A binder for this site on DivIVA, a cell division protein from Bacillales, had to reconcile two kinds of chemistry. The target's helices mixed aromatic and aliphatic side chains with charged ones, many of them acidic, while a neighboring strand offered backbone groups for hydrogen bonding. Covering the oily patches risked burying the charges without partners.

The target sequence: MENKIFTLSEANELLPQLKADLTRLQNLTKQFEKQYMDYQKEKTDFEQAFVAEQGSMDPFFEQESQLEFMKMEADLLIENFARKGVQLKMINPGLIDFPAVLDGEDILICWKEGEERVSHYHGWNDGFAGRKEFPQ

The starting antibody Fv, heavy chain then light chain: VH: EVKLLESGGGLVQPGGSQKLSCAASGFTNQALWMSWVRQAPGKGLEWIGEINMAINFENYTPSLKDKFIISRDNAKNTLYLQMSKVRSEDTALYYCARSKRRRLLYWGQGTTLTVSS VL: DIVMTQAAFSNPVTLGTSASISCRSSKSLERRRGLTYLYWYLQKPGQSPQLLIYQLSNLASGVPDRFSSSGSGTDFTLRISRVEAEDVGVYYCAQSSLFSYTFGGGTKLEIK

In silico complex, binder last:
Amino acid sequence: MENKIFTLSEANELLPQLKADLTRLQNLTKQFEKQYMDYQKEKTDFEQAFVAEQGSMDPFFEQESQLEFMKMEADLLIENFARKGVQLKMINPGLIDFPAVLDGEDILICWKEGEERVSHYHGWNDGFAGRKEFPQ
Amino acid sequence: EVKLLESGGGLVQPGGSQKLSCAASGFTNQALWMSWVRQAPGKGLEWIGEINMAINFENYTPSLKDKFIISRDNAKNTLYLQMSKVRSEDTALYYCARSKRRRLLYWGQGTTLTVSS
Amino acid sequence: DIVMTQAAFSNPVTLGTSASISCRSSKSLERRRGLTYLYWYLQKPGQSPQLLIYQLSNLASGVPDRFSSSGSGTDFTLRISRVEAEDVGVYYCAQSSLFSYTFGGGTKLEIK
């Protein structure tokens, strides 16, 4: 994986692709959360029903396998952000950092979901709360 | 380089509460799965639970669910483990660990909780 | 849910010879498409655990190829060819499913 250093212009050029990827990841994780909640309820109901166990059959094998696959897909989507050289910090709301340099200092260009364009930055140790806007 | 540093251990009275912290640095925090794992003196590893740092999803060893609460503060890049009604059996070295694709790849050095009688 | 069982001690081995560590799960760790969710971790004295093997037989990054793992269903074996002094520690098998990580009790590798 190449360590890319972004300009503000490069970050904004990549943003449309990142928004699409973020939406795809958000949809997948929402589906996963719903199916996991359904699974937990079904497993609890099964255990409380006093149904005799079948030692050679796992009644939840298929459902568990599906959830495992969805989690793997989510992990691969997350890794795709790193492959593009960006740092996905959070998905709800989306928070994406871009490694950059400003005045000889290492910084992170920062975009939060809902912002029209990439326009902020912070130091590597400052986090979202310490971010500043680029001059216009 | 990824680094994980646990803190907040020490001596706690039986029946009390304690909150452990895990400070993460040296990685991008890209929707990471983080775990707490404990090891009682002279015993093996016991997984407590996990949380995803991005999507606020958490999962626990079922028998431990009522005792432990895992939480996070993304602004501080920090993971927490809240314990309640501690007993002598909760005396252990507590690790945080980062997983990727179900592999616990990065571990801290742990913080020791001692529950005295 | 899933119980992972190991003996607490291996048979003592001479440096440079082979060692084997057995692990048994209470349920099959096989999933669709031939995946087996068995993992091995090593905890060297005074150190945090480290991953050795993932998904039955894949070596983790930086692990020498003298480590290998095999098995099926519920029965698994970690093999160490040409045991070195630095291999001393406790070896944990684990299952690592979506919903839990479950470790065995650990097997201490002993050298004569």
């Amino acid at each position: 994986m190449e360590n890319k250093i972004f300009t503000l212009s490069e970050a904004n050029e990549l943003l449309p692709q990142l928004k699409a990827d973020l939406t795809r990841l958000q949809n997948l994780t929402k589906q996963f959360e719903k199916q996991y909640m359904d699974y937990q309820k079904e497993k609890t109901d099964f255990e409380q029903a006093f149904v005799a166990e079948q030692g050679s059959m796992d009644p939840f094998f298929e459902q568990e396998s599906q959830l495992e696959f969805m989690k793997m897909e989510a992990d691969l989507l997350i890794e795709n952000f790193a492959r593009k050289g960006v740092q996905l910090k959070m998905i709800n709301p989306g928070l994406i950092d871009f490694p950059a340099v400003l005045d000889g200092e290492d910084i992170l260009i920062c975009w939060k979901e809902g912002e029209e364009r990439v326009s902020h930055y912070h130091g590597w140790n400052d986090g979202f709360a310490g971010r500043k806007e680029f001059p216009q | 380089e990824v680094k994980l540093l646990e803190s907040g251990g020490g001596l706690v009275q039986p029946g009390g509460s304690q909150k452990l912290s895990c400070a993460a640095s040296g990685f991008t925090n890209q929707a990471l799965w983080m775990s707490w794992v404990r090891q009682a003196p002279g015993k093996g590893l016991e997984w407590i639970g996990e949380i995803n740092m991005a999507i606020n999803f958490e999962n626990y060893t079922p028998s431990l669910k009522d005792k432990f609460i895992i939480s996070r503060d993304n602004a501080k890049n920090t993971l927490y483990l809240q314990m309640s009604k501690v007993r002598s059996e909760d005396t252990a070295l507590y690790y945080c660990a980062r997983s990727k694709r179900r592999r616990l790849l990065y571990w801290g050095q742990g913080t020791t909780l001692t529950v005295s009688s | 849910d899933i119980v992972m069982t190991q003996a607490a001690f291996s048979n003592p081995v001479t440096l440079g010879t082979s060692a084997s560590i057995s692990c048994r799960s209470s349920k099959s760790l096989e999933r669709r498409r031939g995946l087996t969710y068995l993992y091995w971790y090593l905890q060297k004295p005074g150190q945090s655990p480290q991953l050795l093997i993932y998904q039955l037989s894949n070596l983790a990054s930086g692990v020498p190829d003298r480590f290998s793992s095999s098995g099926s269903g519920t029965d698994f074996t970690l093999r160490i060819s040409r045991v070195e002094a630095e291999d001393v520690g406790v070896y944990y098998c684990a299952q690592s499913s979506l919903f839990s990580y479950t470790f065995g009790g650990g097997t201490k590798l002993e050298i004569k």

All structures and binding outcomes here were computed, and none was measured. Numbering runs sequentially along each chain rather than following an antibody scheme.

## Mutant 1

The binder was altered by three edits: heavy-chain threonine 28 to asparagine, heavy-chain glutamine 30 to glycine and light-chain arginine 32 to serine. Its predicted grip stayed about the same.

In CDR-H1, Thr28 had rested against target Gln87 and Gln30 against target Ala82; their replacements only grazed the surface. In CDR-L1, Ser32 kept target Phe61 but lost Ser65 and the salt bridge to Glu62. These contacts seemed dispensable, and the starting design was retained.

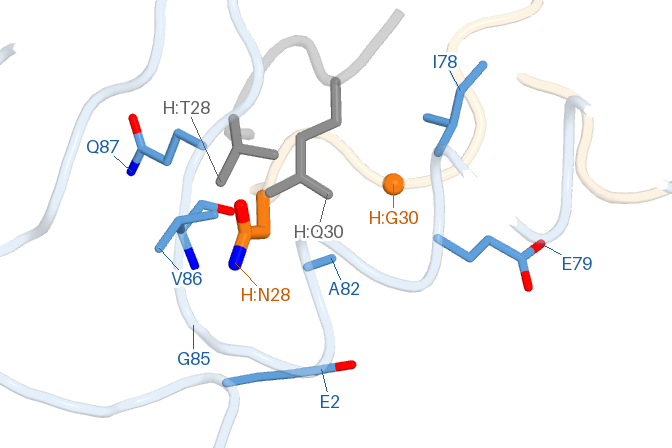
Heavy-chain threonine 28 to asparagine and glutamine 30 to glycine near target Ala82 and Gln87, with old side chains gray, new ones orange and target residues blue. Only one of the repeated predictions is pictured each time, with dashes for its possible hydrogen bonds; the text counts only contacts that most of the models share.

## Mutant 2

With heavy-chain arginine 101 changed to serine, the modelled grip was no tighter or looser than before.

This CDR-H3 arginine had formed a salt bridge with target Glu79, whereas serine found no lasting partner. The bridge may have been worth little, as is common when water competes for both charges. The edit was left behind.

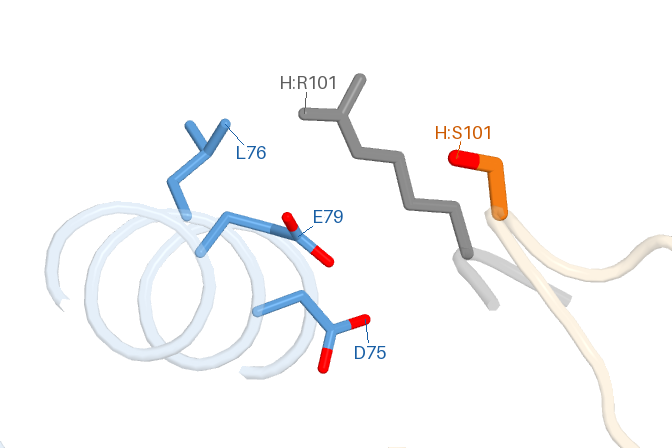
Heavy-chain arginine 101 to serine, with target Asp75, Leu76 and Glu79.

## Mutant 3

The binder with heavy-chain isoleucine 55 changed to valine roughly matched the best design so far in predicted binding.

Ile55, in CDR-H2, had touched target Thr29 and Ile91. Valine, one carbon smaller, reached only Ile91, suggesting that the Thr29 contact had contributed little. Isoleucine stayed.

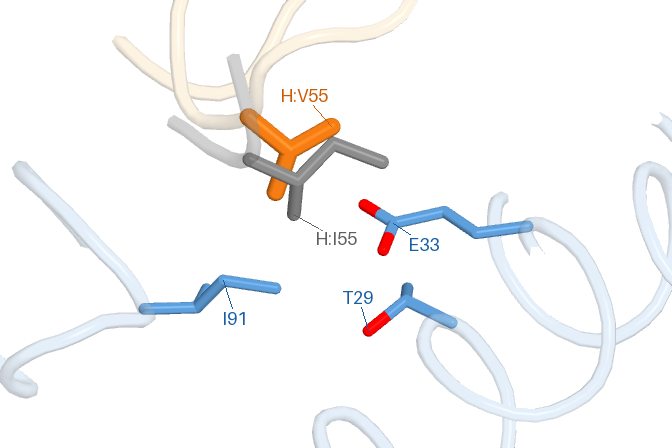
Heavy-chain isoleucine 55 to valine, with target Thr29, Glu33 and Ile91.

## Mutant 4

Once light-chain arginine 31 was changed to asparagine, the binder was predicted to bind more loosely.

Arg31, in CDR-L1, had lain against target Glu68 and paired with its charge. Short, neutral asparagine merely brushed Glu68 and Phe61. This salt bridge apparently mattered, and arginine was kept.

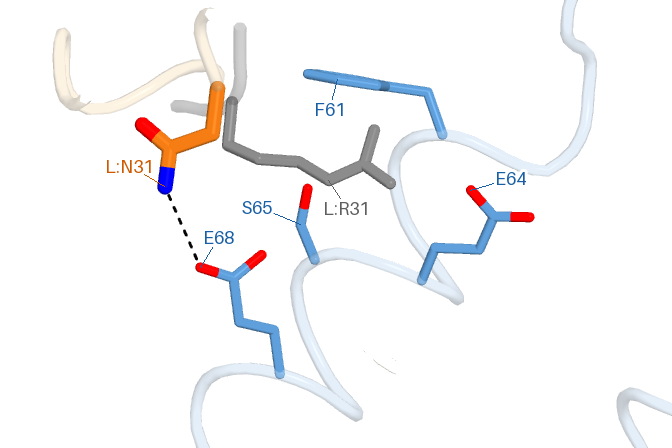
Light-chain arginine 31 to asparagine, with target Phe61 and Glu68.

## Mutant 5

Three heavy-chain edits came together: threonine 28 to phenylalanine, alanine 31 to glycine and alanine 54 to tryptophan. The computed grip loosened.

Phe28 still met target Gln87, but Gly31 gave up alanine's contact with target Ile78. Trp54, in CDR-H2, settled against target Met90 and Ile91, which alanine had only skimmed, while heavy-chain Ile55 lost Ile91. Uncovering Ile78 or crowding the loop may have outweighed the gains, but no edit could be singled out, and none was kept.

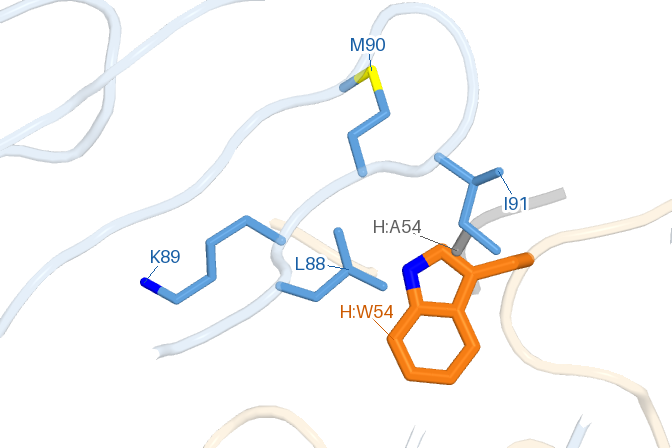
Heavy-chain alanine 54 to tryptophan, with target Leu88, Lys89, Met90 and Ile91.

## Mutant 6

The mutant changing light-chain arginine 31 to tryptophan had a looser predicted grip than before.

The indole lay against target Glu64, abandoning the salt bridge to Glu68, and light-chain Arg32 lost its bridge to target Glu62. A new hydrogen bond from light-chain Tyr37 to Glu68 did not compensate. With both small and large neutral replacements faring worse, positive charge seemed important here, and arginine remained.

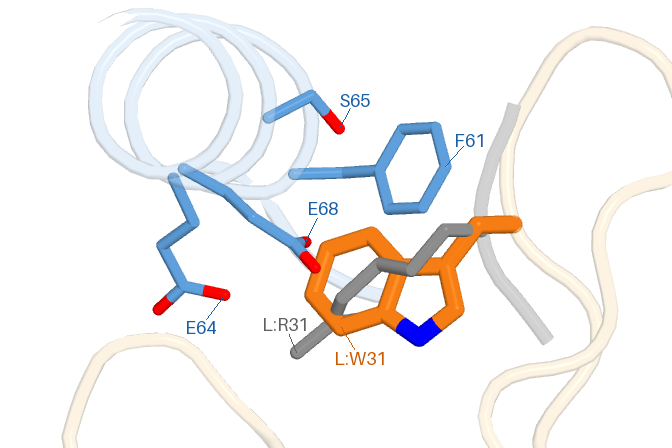
Light-chain arginine 31 to tryptophan, with target Glu64 and Glu68.

## Mutant 7

The binder with light-chain phenylalanine 99 changed to aspartate was predicted to outbind the best design so far.

Phe99, in CDR-L3, had contacted target Tyr36, Tyr39 and Leu67. Aspartate held only Tyr36, but hydrogen-bonded to it. Neighboring light-chain Leu98 gained both tyrosines while easing away from target Lys71. The smaller residue probably let leucine take over the aromatic patch while adding a polar anchor. This mutant became the best design so far.

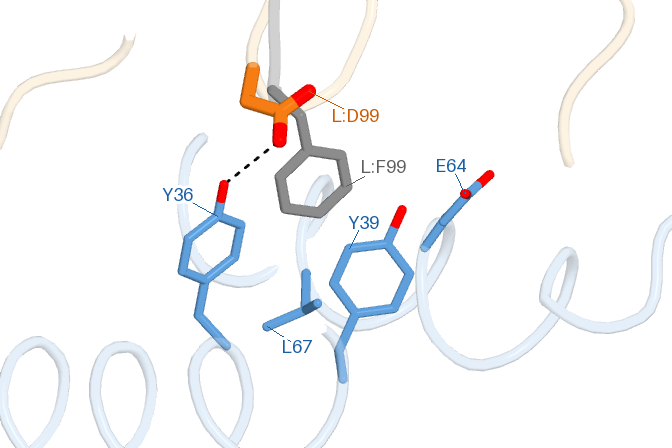
Light-chain phenylalanine 99 to aspartate, with target Tyr36, Tyr39 and Leu67.

## Mutant 8

With heavy-chain asparagine 29 changed to lysine, heavy-chain asparagine 52 to glycine and light-chain serine 97 to alanine, the modelled binder bound about as before.

Asn29, in CDR-H1, had hydrogen-bonded to the target backbone at Ile78 and Leu88; lysine lost those bonds. Positions 52 and 97 made little or no contact either way. New packing elsewhere, including heavy-chain Trp33 against target Phe32, may have offset the losses. None of the edits was carried forward.

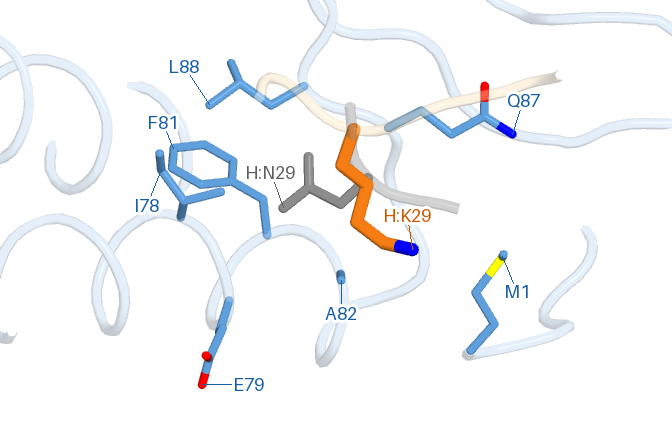
Heavy-chain asparagine 29 to lysine, with target Ile78, Ala82 and Leu88.

## Mutant 9

The binder was altered by heavy-chain threonine 28 to asparagine, this time alone. Its predicted grip was essentially unchanged.

Both side chains only skirted the target around Ala82, Val86 and Gln87, suggesting a peripheral position with little to gain or lose. Threonine stayed.

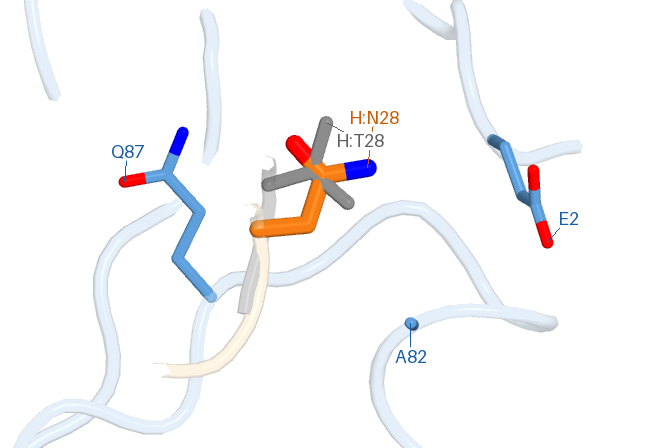
Heavy-chain threonine 28 to asparagine, with target Glu2, Ala82 and Gln87.

## Mutant 10

The mutant combining heavy-chain glutamine 30 to serine, leucine 32 to proline and alanine 54 to leucine had a tighter computed grip than before.

Ser30 relinquished glutamine's contact with target Lys89. Pro32, in CDR-H1, met target Ile78, where leucine had made no stable contact. Leu54 covered Ile78 and Ile91, far more than alanine had reached. Burying these aliphatic side chains plausibly outweighed heavy-chain Asn29's lost hydrogen bond to the Ile78 backbone, although no edit was isolated. All three were carried forward.

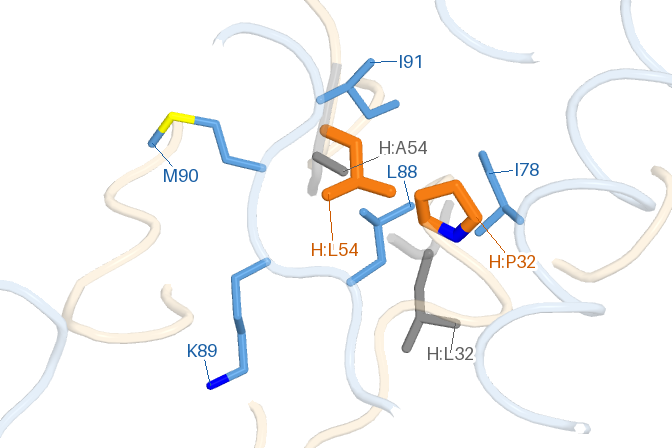
Heavy-chain alanine 54 to leucine and leucine 32 to proline, with target Ile78 and Ile91.

## Mutant 11

The binder with heavy-chain serine 30 changed to valine, light-chain serine 97 to arginine and light-chain leucine 98 to arginine fell far short of the best design so far in predicted binding.

Leu98 had nestled among target Phe32, Tyr36, Tyr39 and Leu67, its backbone hydrogen-bonded to target Lys71. Arg98 left this cluster for salt bridges with target Asp58 and Glu64, and light-chain Arg31 and Arg32 lost theirs. Val30 gained target Glu79 and Ala82, while Arg97 hardly engaged. Vacating the hydrophobic cluster was a likely cause, and the edits were dropped.

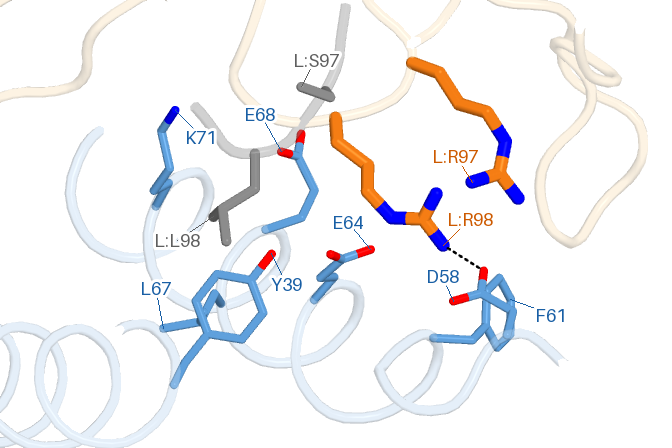
Light-chain leucine 98 to arginine and serine 97 to arginine, with target Tyr39, Asp58, Glu64 and Leu67.

## Mutant 12

Once light-chain arginine 31 was changed to asparagine, serine 97 to arginine and leucine 98 to glutamine, the binder was expected to bind far more loosely.

Arg97 took over the salt bridge to target Glu68 that Asn31 could not make, and hydrogen-bonded to target Ser65. Gln98, however, retained only target Glu64 from leucine's contacts. Polar gains again seemed unable to replace hydrophobic burial, though both mutants lacking Leu98 also carried Arg97, so the blame could not be divided. All three edits were discarded.

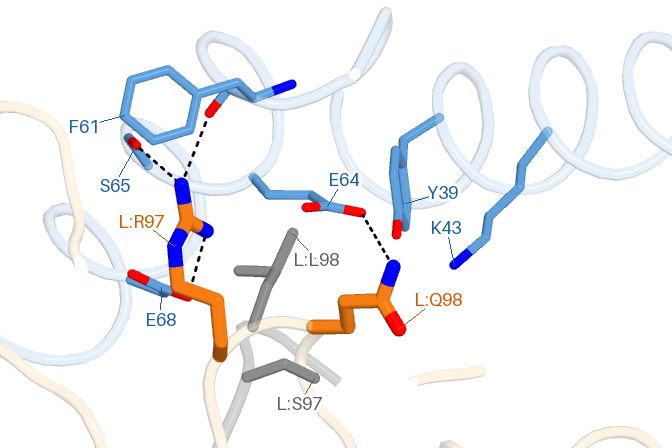
Light-chain leucine 98 to glutamine and serine 97 to arginine near target Glu64, Ser65 and Glu68, with the old binder laid onto the new pose.

## Mutant 13

The binder was altered by heavy-chain isoleucine 55 to tryptophan. Its predicted grip was thereby tightened.

Isoleucine had by now been resting only on target Thr29. The indole spanned Thr29, Phe32 and Ile91 and hydrogen-bonded to target Glu33. Heavy-chain Leu54 and framework Asn74 also gained hydrogen bonds to the target backbone, at Ile91 and Lys89 respectively. Since valine had changed little, this position apparently offered unfilled space, suited to a broad ring with a hydrogen-bond donor. The edit was kept.

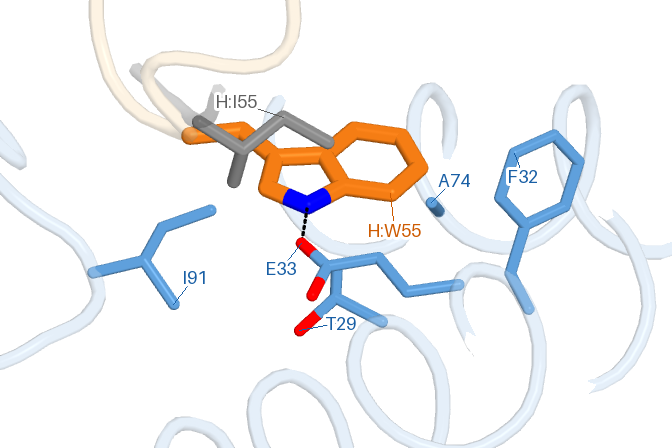
Heavy-chain isoleucine 55 to tryptophan, with target Thr29, Phe32, Glu33 and Ile91.

## Mutant 14

The mutant changing heavy-chain asparagine 29 to tyrosine had about the same modelled grip as before.

Asn29 had contacted target Gln87 and Leu88, hydrogen-bonding to the latter's backbone. Tyrosine lay against Gln87 and Lys89 without that bond, perhaps an even exchange. Asparagine stayed.

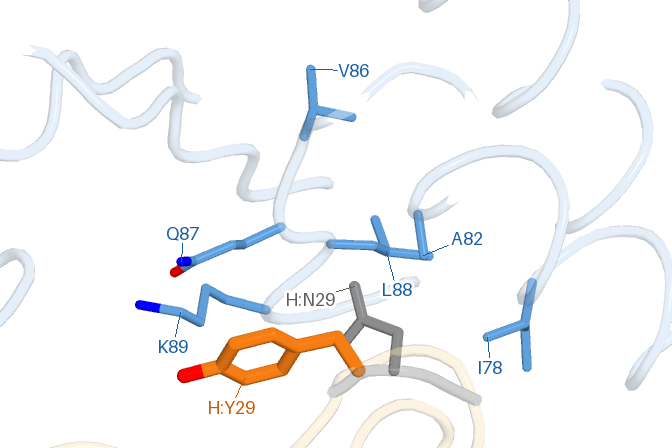
Heavy-chain asparagine 29 to tyrosine, with target Gln87, Leu88 and Lys89.

## What the target wanted

Mutant 13 was the best design overall, with a confidently modelled interface and far stronger predicted binding than the start. It carried light-chain Asp99 and heavy-chain Ser30, Pro32, Leu54 and Trp55.

Its sequence: VH: EVKLLESGGGLVQPGGSQKLSCAASGFTNSAPWMSWVRQAPGKGLEWIGEINMLWNFENYTPSLKDKFIISRDNAKNTLYLQMSKVRSEDTALYYCARSKRRRLLYWGQGTTLTVSS VL: DIVMTQAAFSNPVTLGTSASISCRSSKSLERRRGLTYLYWYLQKPGQSPQLLIYQLSNLASGVPDRFSSSGSGTDFTLRISRVEAEDVGVYYCAQSSLDSYTFGGGTKLEIK

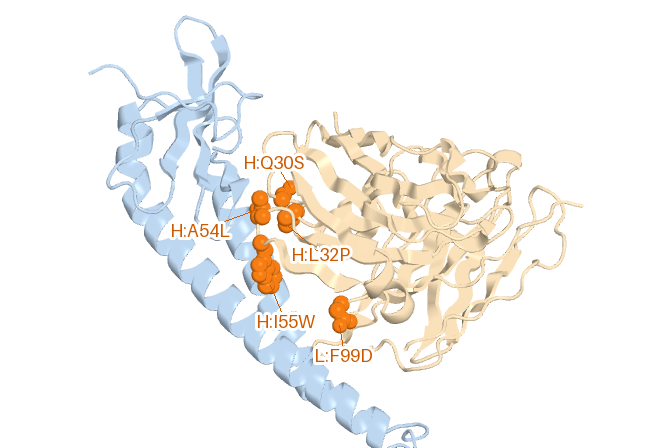
The final complex, with the target pale blue, the binder pale orange and side chains differing from the start as orange spheres.

The predictions favored covering two hydrophobic regions. On the light chain, this meant leucine at 98 against the target's aromatic cluster, beside a small hydrogen-bond acceptor at 99 for target Tyr36. On the heavy chain, it meant tryptophan at 55 for target Phe32, Glu33 and Ile91 and, as a pair never separated, proline at 32 and leucine at 54 over target Ile78.

Among charges, the predictions favored light-chain Arg31 opposite target Glu68. Heavy-chain Glu50 and Trp33 met target Lys71 in both the starting and final designs but were never varied. Heavy-chain positions 28, 29 and 101 appeared tolerant. The changes to avoid were neutral replacements for light-chain Arg31 and, above all, polar residues at light-chain 98 combined with arginine at 97, even when they brought new salt bridges.